# Side-chain changes in a minibinder for 6-carboxy-5,6,7,8-tetrahydropterin synthase

The target was 6-carboxy-5,6,7,8-tetrahydropterin synthase.

Target sequence: MTYYSTKTYDHTEGLSCAFRQWRAKDSHCRLIHGYSLAFKFVFGATTLDDRNWVQDFGGLKDIKSWLKENFDHTLVVAEDDPELETFKQLTTKDIVDLRIIPAVGCEKFAEYVFNYVSNIIEQNSGGRVWLDSVECREHGANSAIYQRD

Starting binder sequence: SEEEKRQEFQRLANILEFLQKILKALQRLYADTSDRELRATLERLMGAIIAEIAHIIRQMKAVQ

The two are predicted to dock like this:
Amino acid sequence: MTYYSTKTYDHTEGLSCAFRQWRAKDSHCRLIHGYSLAFKFVFGATTLDDRNWVQDFGGLKDIKSWLKENFDHTLVVAEDDPELETFKQLTTKDIVDLRIIPAVGCEKFAEYVFNYVSNIIEQNSGGRVWLDSVECREHGANSAIYQRD
Amino acid sequence: SEEEKRQEFQRLANILEFLQKILKALQRLYADTSDRELRATLERLMGAIIAEIAHIIRQMKAVQ
Repeated sequence: MTYYSTKTYDHTEGLSCAFRQWRAKDSHCRLIHGYSLAFKFVFGATTLDDRNWVQDFGGLKDIKSWLKENFDHTLVVAEDDPELETFKQLTTKDIVDLRIIPAVGCEKFAEYVFNYVSNIIEQNSGGRVWLDSVECREHGANSAIYQRD
Repeated sequence: SEEEKRQEFQRLANILEFLQKILKALQRLYADTSDRELRATLERLMGAIIAEIAHIIRQMKAVQ
């Protein structure tokens, strides 16, 4: 028997960032756009805690802070972006908060967040709770899910 | 609903504020360099940001 619970950090959390998908050469997405990102976490467990919970949502403060650090008023740049050195010069002017990550876009943000948060959830629960999936949603109807095997 | 419109307007306003900060940063770097290739790159980036700002403003007007 498996229980699942969910936590969503929607647009009211103020996760407003900017990025370009430089590999999307035939799309407007290759240019810098502003996004308001939302993240949905699905937690799984085969047993509940003494409060009949899968995951204590009040205990996710560090995860929320980490999401803000990465996606709240940041310019997010793929580490292989050809203009990376240009974007780094904006940081030296102390005007723009830059975040360099392996790749950008909903699928890669979901994976990036999953890999960080999954370790925290497993450690904090002593292995009772796992992170089953992360969904990243951008402006519009588009989202991507990164899911445990 | 009026609350949904207010929330959408605020979401768009937050994006606009950040895009304006990015544009300002690009303009400052542009003013500080004489490198011809860097200036050309910055002109393209600034043009993209200006277009996105205009798009966000149109969305904000449509919500009202």

Every structure here was predicted, and every binding outcome was computed from those structures rather than measured.

1. Lysine in place of Glu17, in the binder's first helix, was predicted to diminish binding relative to the starting design, which remained the reference for comparison. The glutamate had only grazed the target's His73. The variant could not be placed reliably on the target, so the lysine's contacts were unknown, although reversing the charge beside that histidine may have been unfavorable.

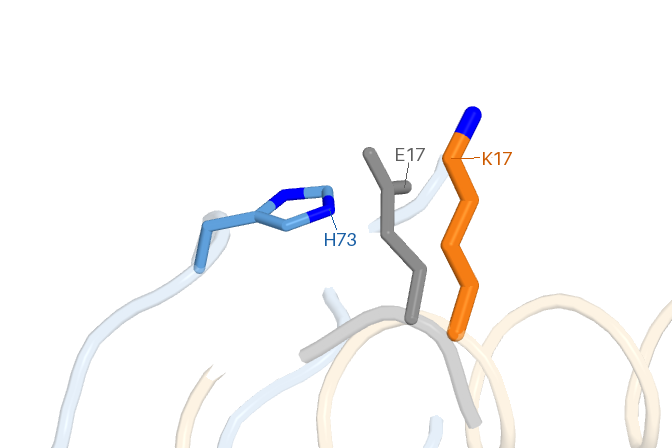
Lysine (orange) in place of Glu17 (gray), with the target's His73 (blue). In every panel, a dashed line is a polar contact in that particular model; the text goes by what most predictions agree on, which may be fewer bonds.

2. Phenylalanine in place of Arg28, farther along the first helix, left predicted binding about the same. The arginine had rested against the target's Ile95, whereas the ring lay against its Lys93. One contact apparently substituted for another of similar worth, and the change was not kept.

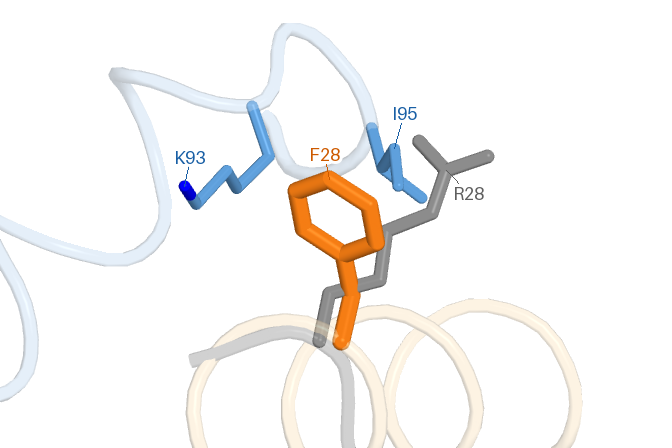
Phenylalanine in place of Arg28, with target residues Lys93 and Ile95.

3. Serine in place of Glu52, in the second helix, was predicted to diminish binding. The glutamate had pressed against the target's His33 and formed a hydrogen bond to the backbone of its Gly34. Serine was probably too short to do the same, though the modelled complex was too uncertain to confirm this. Glu52 stayed.

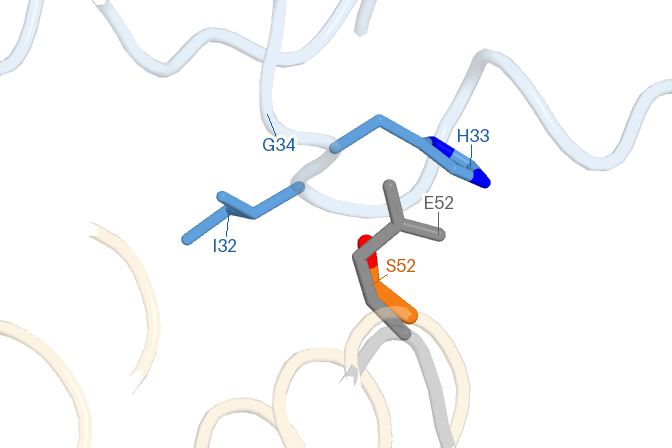
Serine in place of Glu52, with target residues Ile32, His33 and Gly34.

4. With methionine in place of Ile49, predicted binding was essentially unchanged. Both side chains reached from the second helix to the target's Ile32. A flexible hydrophobic chain seemed to serve as well as a branched one, and the reference kept its isoleucine.

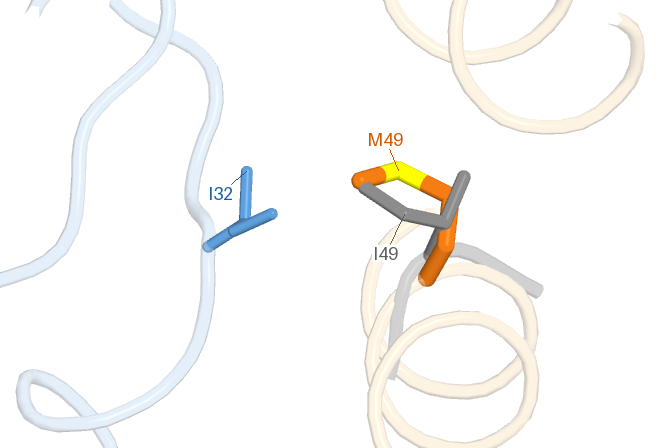
Methionine in place of Ile49, with the target's Ile32.

5. The variant with phenylalanine in place of Ile15 was predicted to diminish binding and was set aside. This first-helix isoleucine had fitted against Gly34, Tyr35 and Ser36 on a target strand. No dependable arrangement emerged for the variant. Since glycine lets a neighboring side chain come close to the backbone, a plausible inference was that this snug site could not accommodate a large, rigid ring.

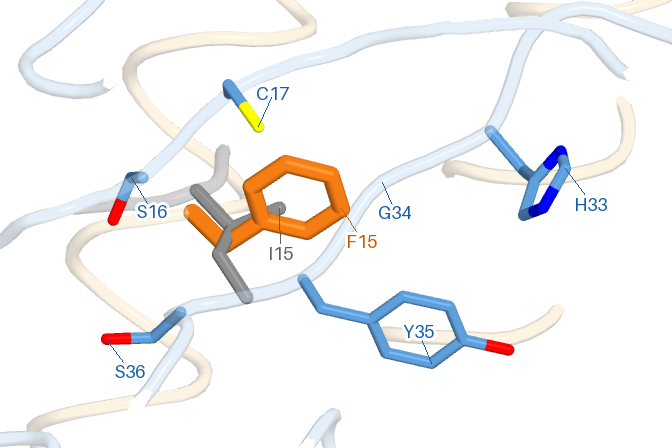
Phenylalanine in place of Ile15, with target residues including Ser16, Gly34, Tyr35 and Ser36.

6. Tyrosine in place of Arg28 made no appreciable difference to predicted binding. The arginine's contact with the target's Ile95 gave way to a glancing touch on its Lys93. Like phenylalanine, this aromatic side chain offered no net advantage, so the starting design remained the reference.

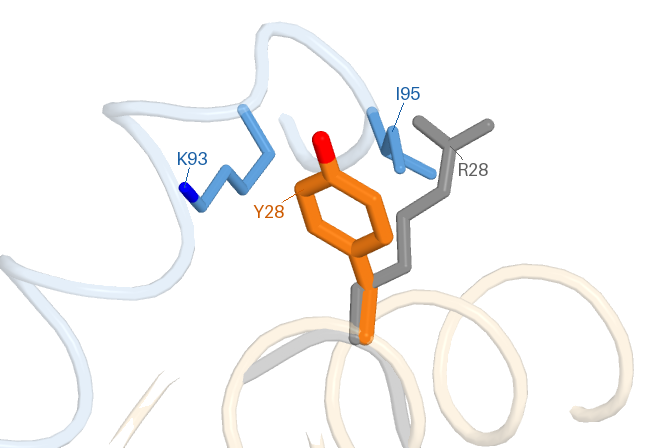
Tyrosine in place of Arg28, with target residues Lys93 and Ile95.

7. Histidine in place of Phe18, midway along the first helix, left predicted binding roughly level. The phenylalanine had lain against the target's Cys17, Ala18, His73 and Thr74. Histidine kept all of these but Ala18 and added a hydrogen bond to the backbone of Thr74. The new bond may have offset the lost packing, and the change was not carried forward.

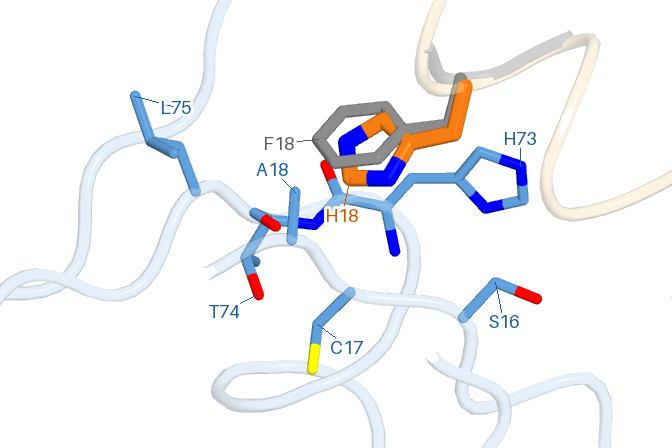
Histidine in place of Phe18, with target residues including Cys17, Ala18, His73 and Thr74.

8. Valine in place of Gln59, near the end of the second helix, was predicted to diminish binding. The glutamine had made no consistent contact with the target, and the variant's placement was uncertain, so contacts did not explain the result. Valine's generally poor fit in helices was one possible cause. Gln59 was retained.

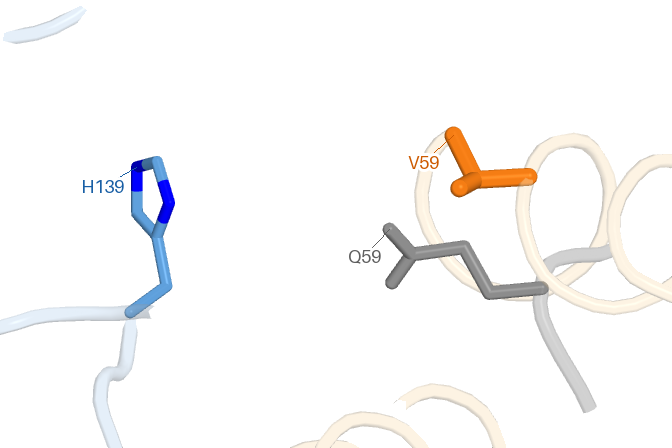
Valine in place of Gln59, with the target's His139.

9. With tyrosine in place of Leu29, predicted binding stayed about where it had been. The leucine, late in the first helix, had leaned on Gln89 and Leu90 in a target helix. The variant's position on the target was not well defined, leaving it doubtful whether tyrosine took over those contacts. The reference did not change.

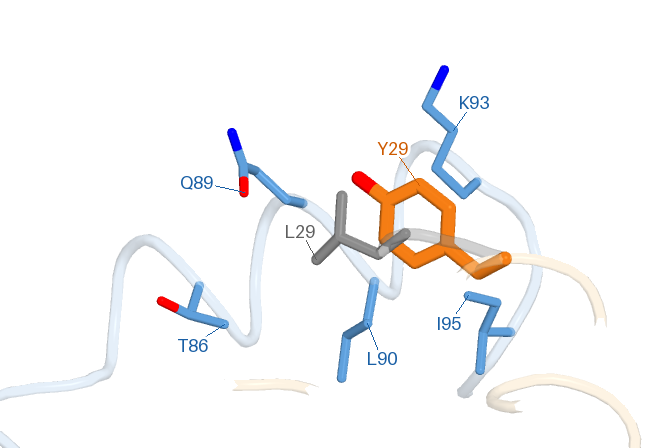
Tyrosine in place of Leu29, with target residues including Gln89, Leu90 and Lys93.

10. Asparagine in place of Phe18 was predicted to boost binding greatly, and this variant became the reference. Of the ring's contacts with the target's Cys17, Ala18, His73 and Thr74, asparagine retained the packing against His73, and it hydrogen-bonded to the backbone of Thr74. Its neighbors gained contacts too: the binder's Asn14 made a backbone hydrogen bond to the target's Ser16, and the binder's Glu17 now both pressed against His73 and hydrogen-bonded to it. Histidine had also bonded to Thr74 without any benefit, so that bond alone was an unlikely explanation. More probably, the smaller amide supplied it while letting the helix settle closer to the target.

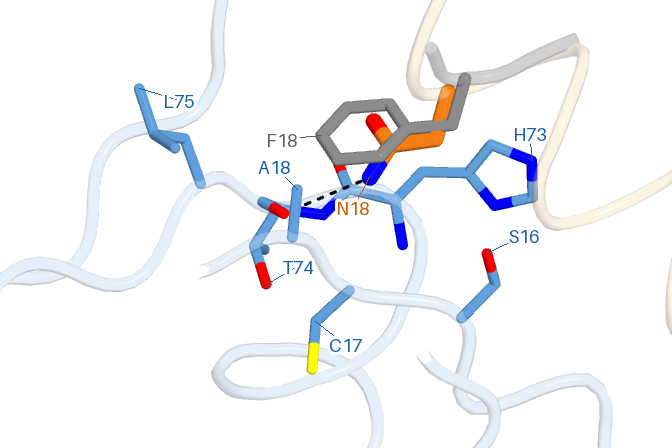
Asparagine in place of Phe18, with target residues including Ser16, His73 and Thr74.

11. Threonine in place of Ile49 had little effect on predicted binding compared with the new reference. The isoleucine had sat against the target's Ile32, which the smaller, more polar threonine scarcely reached. Together with the methionine result, this suggested that close packing here contributed little. Ile49 was kept.

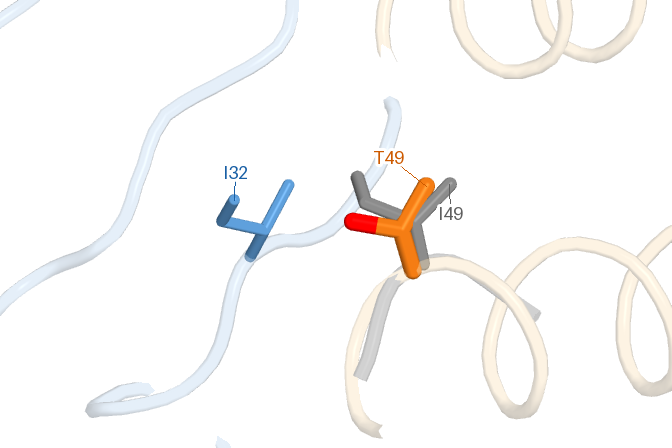
Threonine in place of Ile49, with the target's Ile32.

12. Leucine in place of Arg28 was predicted to boost binding, and it joined Asn18 in the reference. In the preceding reference, the arginine had touched the target's Ile95 but also held its positive charge near that of the target's Lys93. Leucine nestled against Lys93 instead, plausibly exchanging repulsion for contact with the lysine's hydrocarbon stem. Phenylalanine and tyrosine had removed the charge without a gain, but they were tested alongside Phe18, where that close approach of charges was not seen. The benefit could therefore have depended on leucine's shape, on the presence of Asn18, or on both.

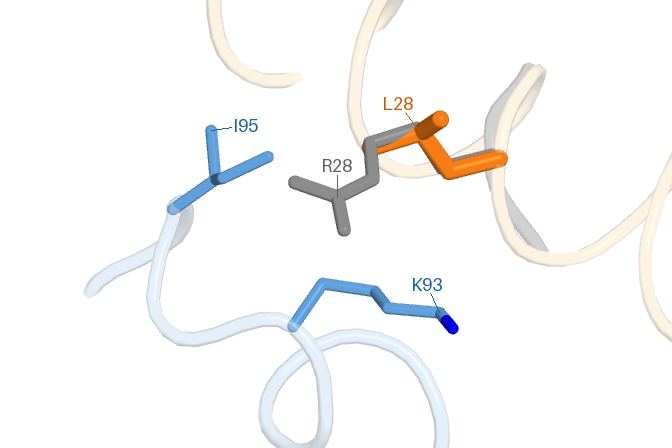
Leucine in place of Arg28, with target residues Lys93 and Ile95.

13. Lysine in place of Leu29 was predicted neither to boost nor to diminish binding noticeably. Where the leucine had contacted the target's Gln89 and Leu90, the lysine lay along Gln89 and hydrogen-bonded to it. The polar interaction seemed to compensate for the lost hydrophobic contact with Leu90, and the reference kept Leu29.

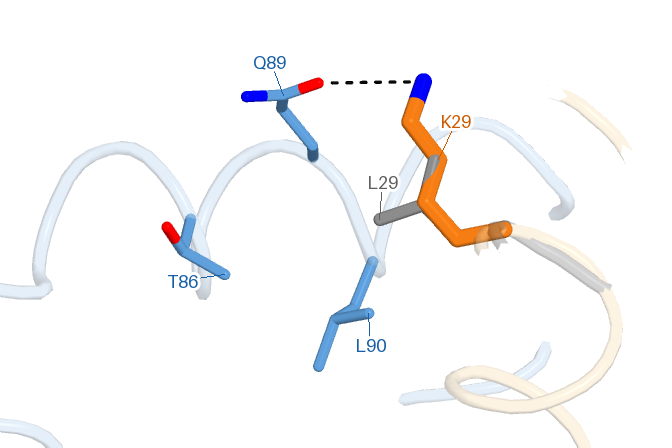
Lysine in place of Leu29, with target residues Thr86, Gln89 and Leu90.

14. Tyrosine in place of Gln7, early in the first helix, left predicted binding much as before. The glutamine had only brushed the target's Thr12. Tyrosine rested against both His11 and Thr12 of the target and hydrogen-bonded to the backbone of His11. The contacts did not explain why these additions brought no gain, and the change was not adopted.

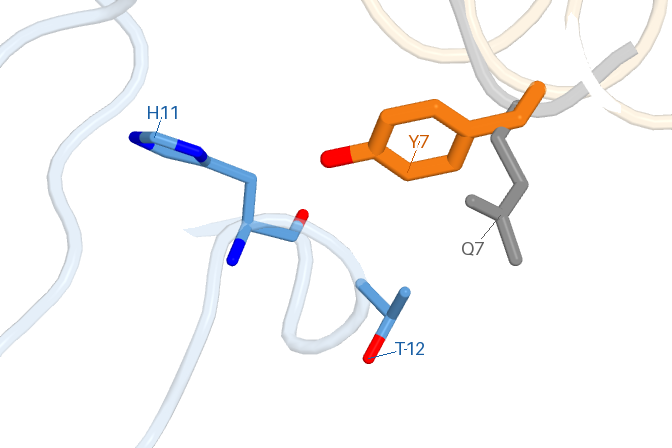
Tyrosine in place of Gln7, with target residues His11 and Thr12.

15. With glutamate in place of Gln7, predicted binding again held steady. The faint contact with the target's Thr12 disappeared, and farther along the helix the binder's Ala25 lost its contact with the target's Val96. Neither loss appeared to matter much, and Gln7 stayed in the reference.

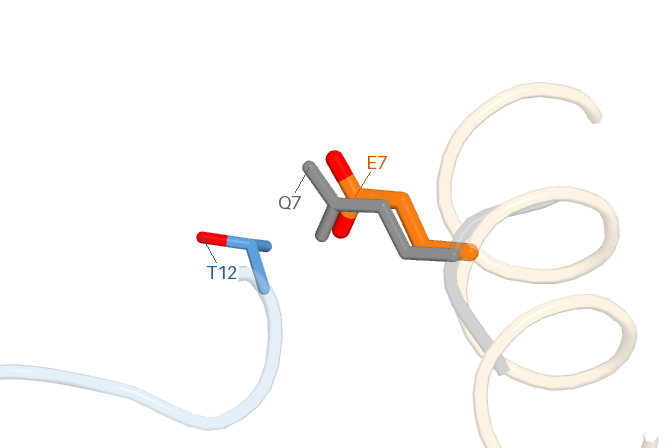
Glutamate in place of Gln7, with the target's Thr12.

16. Arginine in place of Ile15 was predicted to diminish binding sharply and was rejected. In the reference, Ile15 had made a backbone hydrogen bond to the target's Ser16 and fitted against its Gly34, Tyr35 and Ser36. Arginine found no lasting contact, and the binder shifted on the target. The binder's Arg11 lost its contacts with the target's Ser36 and His139, and the binder's Glu52 lost its hydrogen bond to the Gly34 backbone. As with phenylalanine, excess size was a likely cause, perhaps compounded here by the cost of burying a charge.

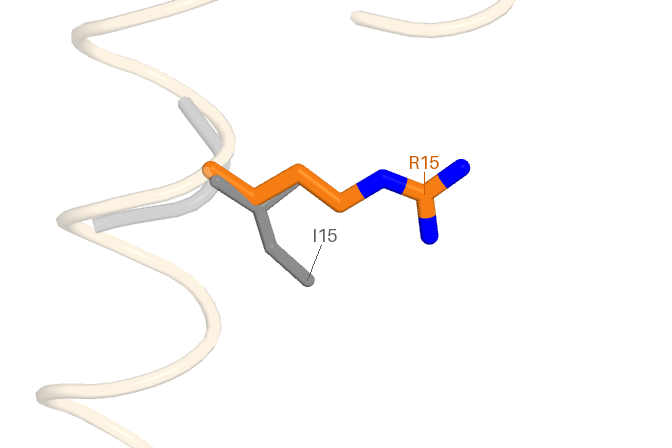
Arginine in place of Ile15, with the old binder overlaid on the new pose and no target residue near enough to be drawn.

The best design overall was variant 12, carrying asparagine in place of Phe18 and leucine in place of Arg28. Together these changes were predicted to boost binding greatly over the starting design, and the interface was modelled with confidence.

Final binder sequence: SEEEKRQEFQRLANILENLQKILKALQLLYADTSDRELRATLERLMGAIIAEIAHIIRQMKAVQ

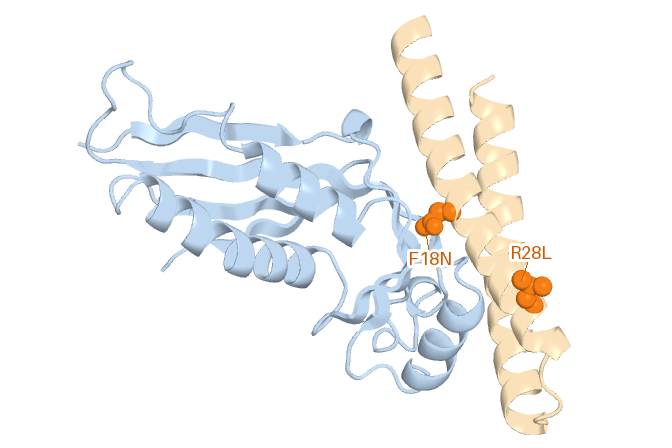
The whole final complex, with the target in pale blue, the binder in pale orange, and the changed side chains, Asn18 and Leu28, as orange spheres.

The predictions favored a binder that sat close against the target's strands and hydrogen-bonded to their backbone. Three binder positions stood out. Position 15 called for a compact hydrophobic side chain, isoleucine, against the target's Gly34, Tyr35 and Ser36. Position 18 did best with a small polar one, asparagine, bonded to the target's Thr74. At position 52, glutamate supplied the reach to bond to the target's Gly34. Alongside these, glutamate was preferred to lysine at position 17, beside the target's His73.

Near the target's Lys93, which formed a salt bridge with the binder's Asp32, the predictions favored an uncharged, aliphatic leucine at position 28. Binder positions 7, 29 and 49 tolerated the alternatives tried without gaining from them. The choices to avoid, as predicted, were a bulky or positively charged residue at 15, a ring at 18, a positive charge at 17 or 28, a side chain as short as serine at 52, and valine at 59.